Biochemist: Our target is the archaeal large ribosomal subunit protein eL20. The site poses an awkward chemical problem: lysines such as K15, K24 and K37, plus R27, sit among greasy side chains such as I42, I45 and L69. A binder has to answer the positive charge and cover the grease at once. Here are the two chains.

The target, eL20: MSEIKIFRIIGNYMKNHKKYLFRKEVRALKEENALEKVLSQITSIGIFRRQISIQEIKEITLDEAQNYLIKELSE
The starting binder, 70 residues: SLLERIIRNGDDDDPDALALNILSYIEEFNDFRRAMRAVSRLPARKRRRVYEILRRNFPREFDDVMREQQ

The two are predicted to dock like this:
């Protein structure tokens, strides 16, 4: 039985000639699933994949998580 | 609540950033209806943009909720 993990993905996307940094924490079974989730969310607001750059993908522990969504799941 | 925090802490001039947080909520908690109720209370400009994004990505679920609010 696979265990759900927490991934932190740091990157940026270009919008109107400006860079917007993002730092998203998501739950996923594998790194590639986490990446797809984040890319899908960003493209869902009208950003094309070619506008997105990934800087870091890291599996983190619940204690390392900083996103309120993820922290609420620990209660 | 968590949704109220997401809405309150959003950038007033960037409804796209707010939409990203709402999408994250829907994915993590699988509760589209609760997300829609929270979005329905947004000021009209932000609500319109977030509705556009939600309808594009969840067309059946969006239409179901909107029909029920008749």
């Amino acid at each position: 039985m696979s265990e759900i993990k927490i991934f932190r993905i740091i990157g940026n996307y270009m919008k109107n000639h400006k860079k917007y940094l993002f730092r998203k924490e998501v739950r996923a079974l594998k790194e590639e699933n986490a990446l797809e989730k984040v890319l899908s969310q960003i493209t869902s607001i009208g950003i094309f994949r070619r506008q997105i750059s990934i800087q870091e993908i890291k599996e983190i522990t619940l204690d390392e998580a900083q996103n309120y969504l993820i922290k609420e799941l620990s209660e | 609540s968590l949704l109220e925090r997401i809405i309150r802490n959003g950038d007033d001039d960037d409804p796209d950033a707010l939409a990203l947080n709402i999408l994250s909520y829907i994915e993590e908690f699988n509760d589209f209806r609760r997300a829609m109720r929270a979005v329905s209370r947004l000021p009209a400009r932000k609500r319109r943009r977030v509705y556009e994004i939600l309808r594009r990505n969840f067309p059946r679920e969006f239409d179901d909720v909107m029909r029920e609010q008749q």

Structural biologist: One caution before we begin: every structure and every binding outcome we discuss is computed, taken from a model's judgement of the predicted interface, and none is measured. The starting binder also has no settled predicted pose, so at first we can't say which target residues its side chains touch. All the edits are in the binder.

Biochemist: Start with helix 2, where two acids become leucines. Is the D16L and E27L variant worth pursuing for binding?

Structural biologist: No, it is predicted to bind worse, so the starting design remains the working design. There are no reliable contacts to compare. My inference is that removing two negative charges suits a lysine-rich site poorly.

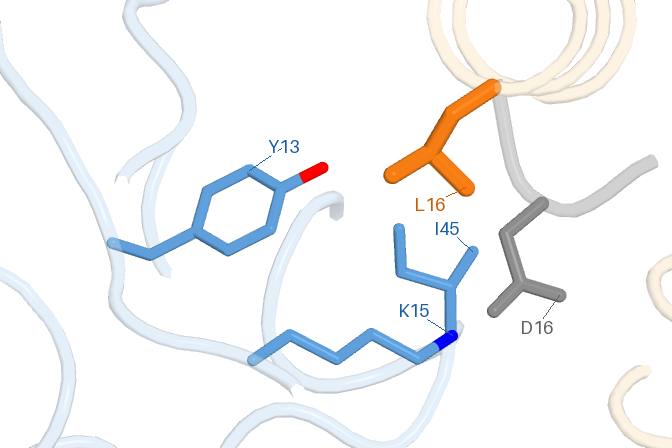
Close-up of D16L, with the old side chain in gray, the new one in orange and target residues Y13, K15 and I45 in blue. Each close-up shows one of several predicted models, with close polar atoms joined by dashes; the discussion ignores those that don't recur across predictions.

Biochemist: The next trial enlarges one aromatic on helix 2 and trims an arginine on helix 4 to a methyl group. Say whether F29W with R49A raises binding.

Structural biologist: It doesn't; predicted binding goes down, and neither edit is kept. Alanine gives up arginine's charge and hydrogen-bonding ability, which may be part of the cost, but with no dependable pose the contacts can't confirm it.

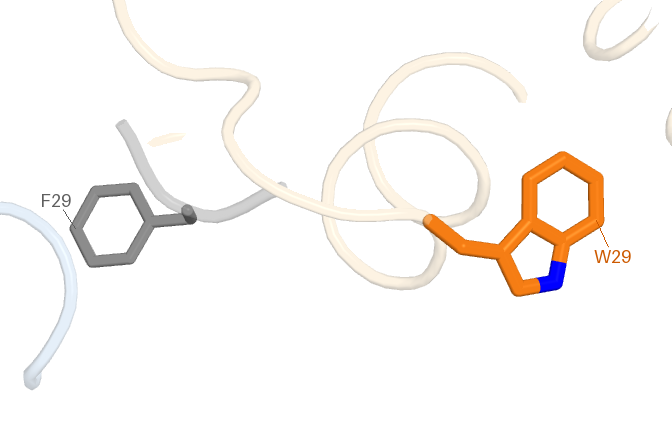
Close-up of F29W, with the old binder laid onto the new pose and no target residue close enough to be drawn.

Biochemist: Now two subtle changes on helix 2. S24N swaps a hydroxyl for a larger amide, and E27D keeps the acid but shortens it. Tighter or looser binding?

Structural biologist: Looser, by prediction, and the working design stands. The charge at 27 survives in this pair, so charge alone doesn't account for the result. The shorter reach of aspartate may matter, though S24N could equally be responsible.

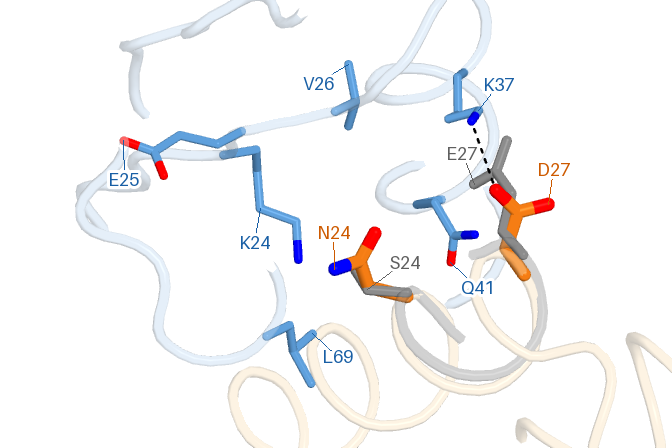
Close-up of S24N and E27D, with target residues including K24, E25, V26, K37 and Q41 drawn.

Biochemist: Then a bolder pair on the same helix, putting lysine at both positions: L23K and E27K. Does that leave the binder's affinity intact?

Structural biologist: No, the predicted affinity drops, and both edits are dropped. Two new positive charges facing a site already rich in lysine would plausibly repel it. That is general chemistry, as no trustworthy contact shows it directly.

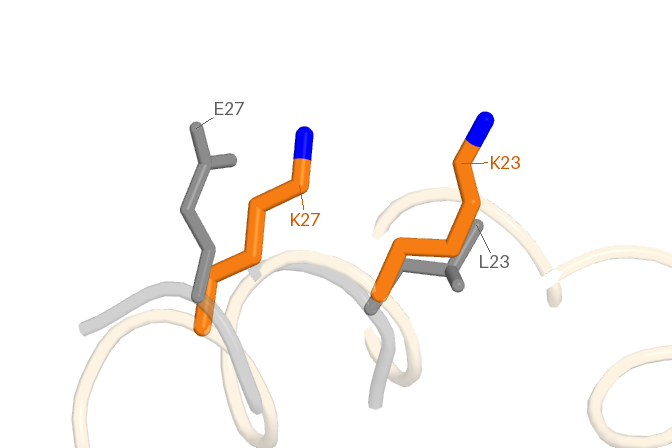
Close-up of E27K and L23K, with the old binder laid onto the new pose and no target residue close enough to be drawn.

Biochemist: Next, D16Q makes the acid a neutral amide on helix 2, while I53F puts an aromatic ring on helix 4. Explain how the pair changes binding.

Structural biologist: It erodes binding, according to the model, so we return to the working design. Glutamine stays polar but loses aspartate's charge, a likely handicap near lysines. The part played by I53F can't be separated out.

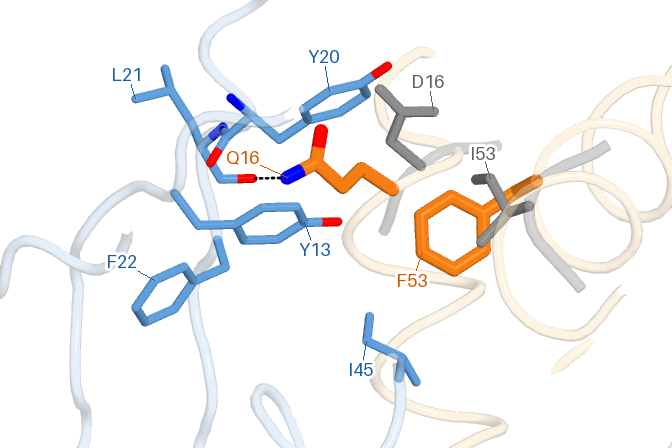
Close-up of D16Q and I53F, with the old binder laid onto the new pose and target residues including Y13, L21, F22 and I45 drawn.

Biochemist: This trial reverses the character of two helix 2 positions: L20R turns grease into charge, and E27I turns charge into grease. Is it worth pursuing for binding?

Structural biologist: No, it is expected to bind worse, and neither edit carries forward. The pair adds a positive charge and removes a negative one, which I'd infer is the wrong direction for this target. The contacts themselves are too uncertain to read.

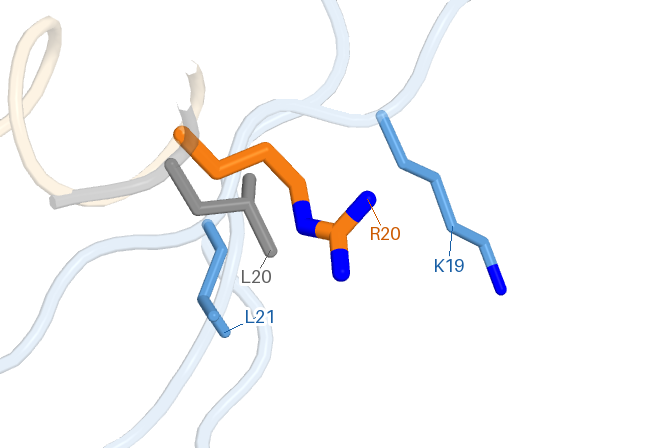
Close-up of L20R, with the old binder laid onto the new pose and target residues K19 and L21 drawn.

Biochemist: Over to helix 4. I53L only reshapes a greasy side chain, and R56Q replaces arginine with a neutral amide. Say whether that raises binding.

Structural biologist: It doesn't; the prediction is weaker binding, and the working design is unchanged. Since isoleucine and leucine are so alike, the loss of arginine's charge looks the larger chemical change, but the trial doesn't isolate it.

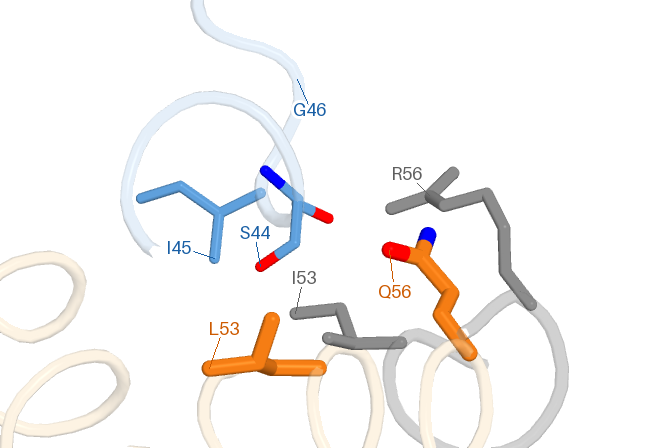
Close-up of I53L and R56Q, with target residues S44, I45 and G46 drawn.

Biochemist: Suppose position 20 on helix 2 becomes lysine, and the helix 4 arginine becomes a small hydroxyl residue: L20K with R56T. Tighter or looser?

Structural biologist: Looser, the model predicts, so both are set aside. As with L20R, a greasy side chain gives way to a positive one, which probably suits neither the lysines nor the oily patches. R56T may add to the loss.

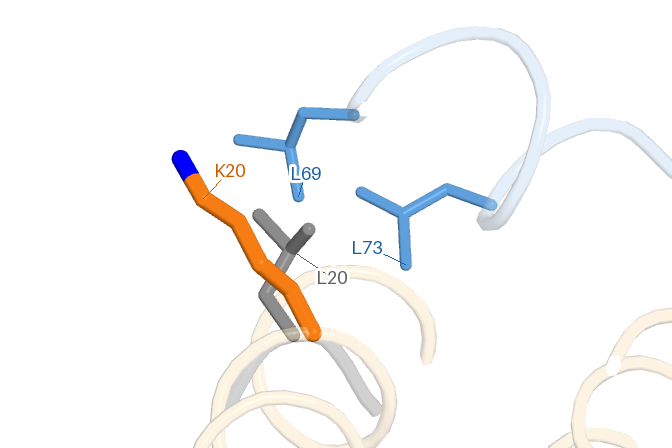
Close-up of L20K, with the old binder laid onto the new pose and target residues L69 and L73 drawn.

Biochemist: D16E keeps the acid on helix 2 and lengthens it. N57E gives helix 4 a new negative charge. Does the pair leave affinity intact?

Structural biologist: No, the predicted affinity drops, and the working design holds. Position 16 keeps its charge here, so if D16E is at fault, side-chain length would be the suspect. N57E is just as open to blame, and the contacts don't decide.

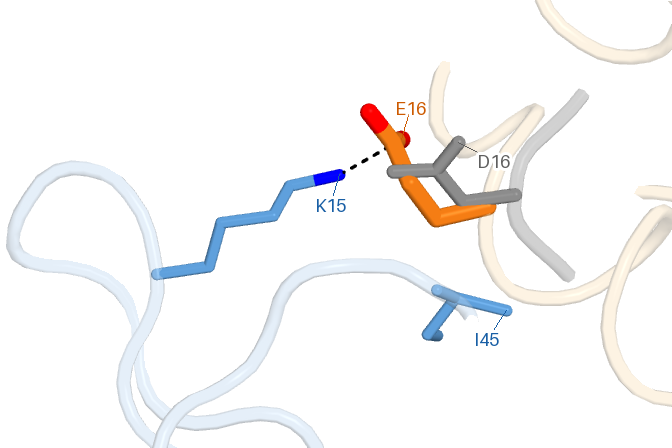
Close-up of D16E, with target residues K15 and I45 drawn.

Biochemist: D14Q neutralizes an acid in the loop before helix 2, and E28G strips a side chain from the helix itself. Explain how they change binding.

Structural biologist: They weaken it, in the model's view, and neither is retained. The pair removes two negative charges, and glycine also tends to loosen a helix. Either could explain the loss.

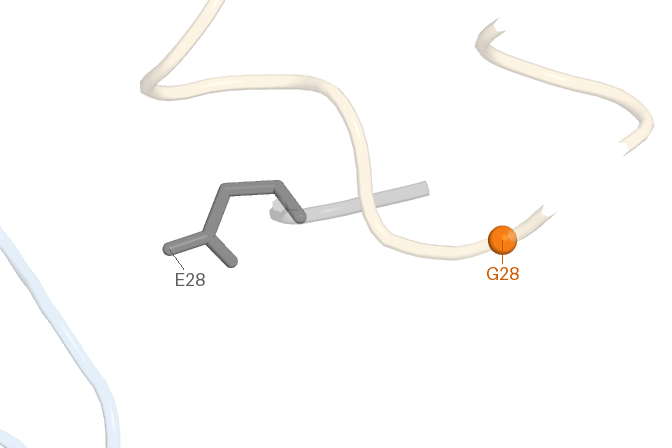
Close-up of E28G, with the old binder laid onto the new pose and no target residue close enough to be drawn.

Biochemist: L2E places an acid near the start of helix 1, and S24T adds a methyl group on helix 2 while keeping the hydroxyl. Is this variant worth pursuing for binding?

Structural biologist: Yes, it is predicted to bind better, and both edits enter the working design. We also get a readable pose. Binder T24 hydrogen-bonds to target K24 and Q41 and lies against K24. Binder E2 rests on target Y68 and E72, and its backbone hydrogen-bonds to E72, although two like charges then sit close together. I'd infer that T24 is the more comfortable fit, but the edits were never separated.

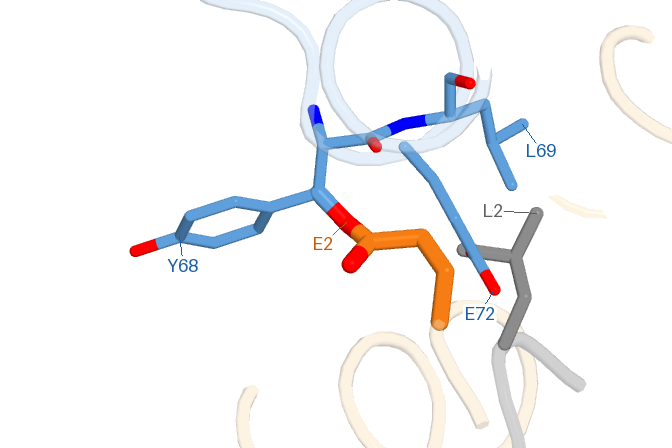
Close-up of L2E, with target residues Y68, L69 and E72 drawn.

Biochemist: With contacts to go on, take Y25H and E27D, both on helix 2. Say whether they raise binding.

Structural biologist: They don't; predicted binding falls a long way, and both are rejected. In the working design, binder E27 lies along target K37 and hydrogen-bonds to Q41, while Y25 has no steady target contact. The variant loses its settled pose. Aspartate's shorter reach may cost the E27 contacts, but Y25H remains unexplained.

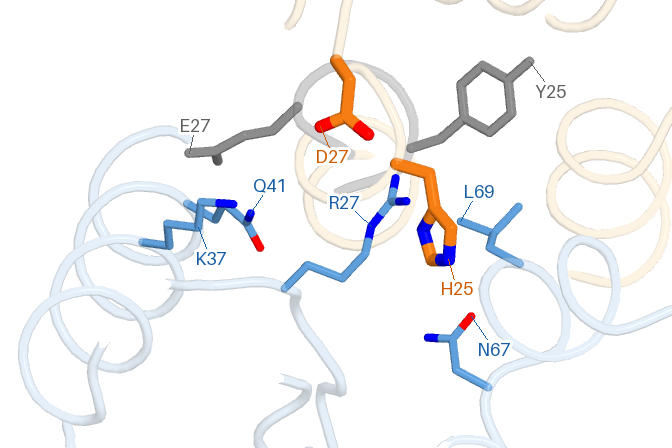
Close-up of E27D and Y25H, with the variant laid onto the earlier design's pose and target residues including R27, K37 and Q41 drawn.

Biochemist: G10Y puts a ring at the end of helix 1, and A17M lengthens a small side chain on helix 2. Tighter or looser binding?

Structural biologist: Much looser, by prediction, so the working design stays. Binder A17 makes only slight contact with target Y13, and G10 makes no steady contact. Two much bulkier side chains may simply not fit, but the variant has no reliable pose in which to check.

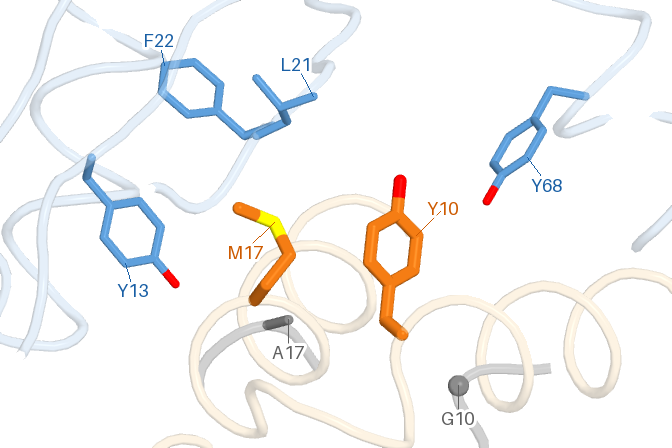
Close-up of A17M and G10Y, with target residues Y13, L21, F22 and Y68 drawn.

Biochemist: F29N exchanges an aromatic for a polar amide on helix 2, and Y51M exchanges one for a flexible greasy chain on helix 4. Does affinity survive intact?

Structural biologist: No, the predicted affinity drops, and neither edit is adopted. Binder F29 only grazes target R27 in this pose, and Y51 has no steady contact, so lost contacts explain little. Swapping grease for polarity at 29 is a possible cause.

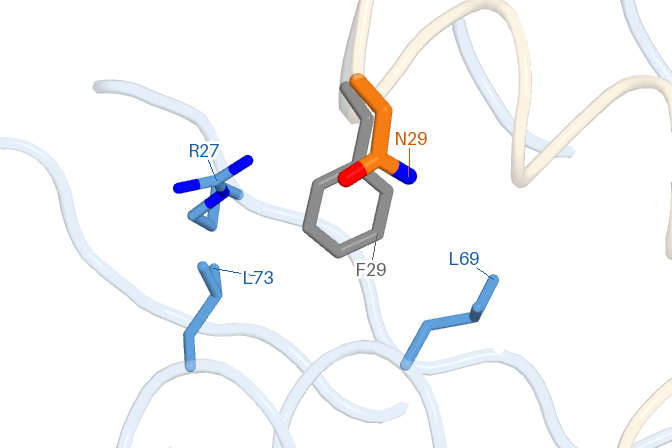
Close-up of F29N, with the variant laid onto the earlier design's pose and target residues R27, L69 and L73 drawn.

Biochemist: Y25H returns, now with R49W on helix 4. Explain how the pair changes binding.

Structural biologist: It undermines binding badly, the model suggests, and both edits are discarded. The side chain of binder R49 hydrogen-bonds to the backbone of target I45. Tryptophan lacks arginine's charge and has less to hydrogen-bond with, so that link is probably lost. Y25H may contribute too.

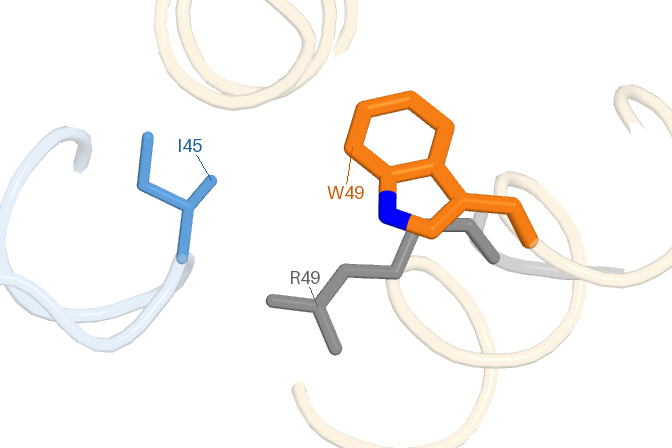
Close-up of R49W, with the variant laid onto the earlier design's pose and target residue I45 drawn.

Biochemist: On helix 2, L23M exchanges one greasy chain for a more flexible one, and E28L replaces an acid with grease. Is the variant worth pursuing for binding?

Structural biologist: Yes, it is predicted to bind far better, and both edits are carried forward. Position 23 lies against target Q41 before and after. E28 had salt bridges to target R27 and K37. L28 gives those up, and as the pose shifts it lies against E25, A65 and L69, while its backbone hydrogen-bonds to R27 and Q66. Leucine plausibly suits that greasy surface better, though L23M isn't ruled out. Elsewhere, binder I6 reaches L73, while E2 loses its contacts with Y68 and E72.

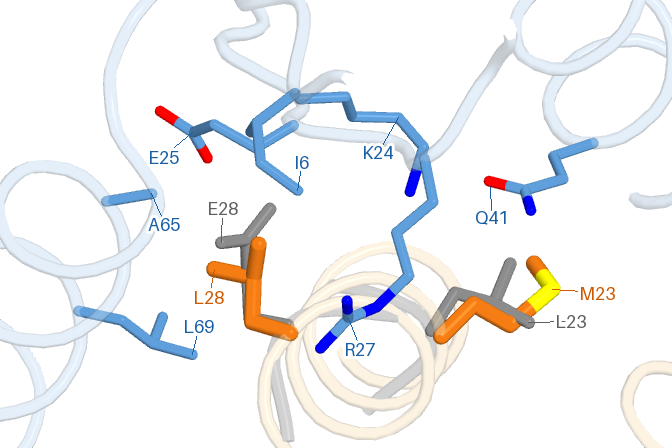
Close-up of E28L and L23M, with the old binder laid onto the new pose and target residues including E25, R27, A65 and L69 drawn.

Biochemist: So which design comes out best overall?

Structural biologist: This one, carrying L2E, L23M, S24T and E28L. It is predicted to bind far better than the start, with a confident interface.

The final binder: SELERIIRNGDDDDPDALALNIMTYIELFNDFRRAMRAVSRLPARKRRRVYEILRRNFPREFDDVMREQQ

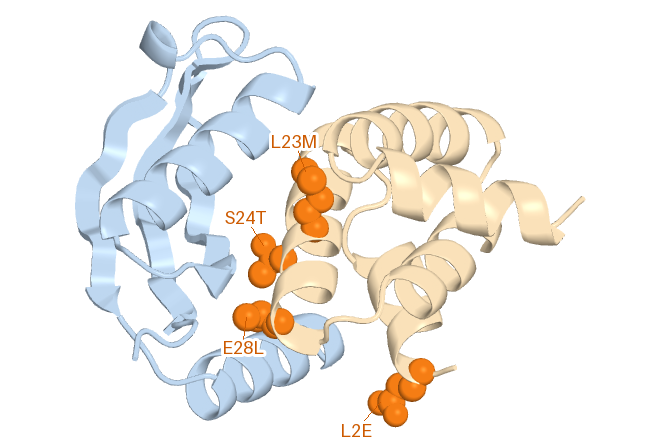
The whole final complex, with the target in pale blue, the binder in pale orange and the side chains that differ from the start as orange spheres.

Biochemist: What does this target want from a binder, then?

Structural biologist: The predictions favor a helix 2 that mixes acid and grease, position by position. Acids suit the lysines: binder D14 and D16 form salt bridges with target K15, and E27 with K37. Every replacement tried at those three positions accompanied a loss, even D16E and E27D, so length may matter as well as charge.

Grease belongs at L20, which lies among target Y13, I42 and I45, and at L28 and F29, which cover L69. Lysine or arginine at 20, and lysine at 23, came with weaker predictions, so I'd avoid positive charge there. At 24, a small hydroxyl residue looks suitable, with threonine in the best design.

Biochemist: And helix 4?

Structural biologist: It favors side chains that can hydrogen-bond: R49 to the backbone of target I45, R56 to the backbone of S44, and N57 to S44 itself. I53 adds a greasy contact with I45. No substitute tried at these four positions helped.

Keep Y25 as well; both trials with Y25H fell far, for reasons the contacts don't show. The value of E2 is unclear, since it ends up without a target contact. And because every edit was tried in a pair, these are leanings to test one change at a time, not settled rules.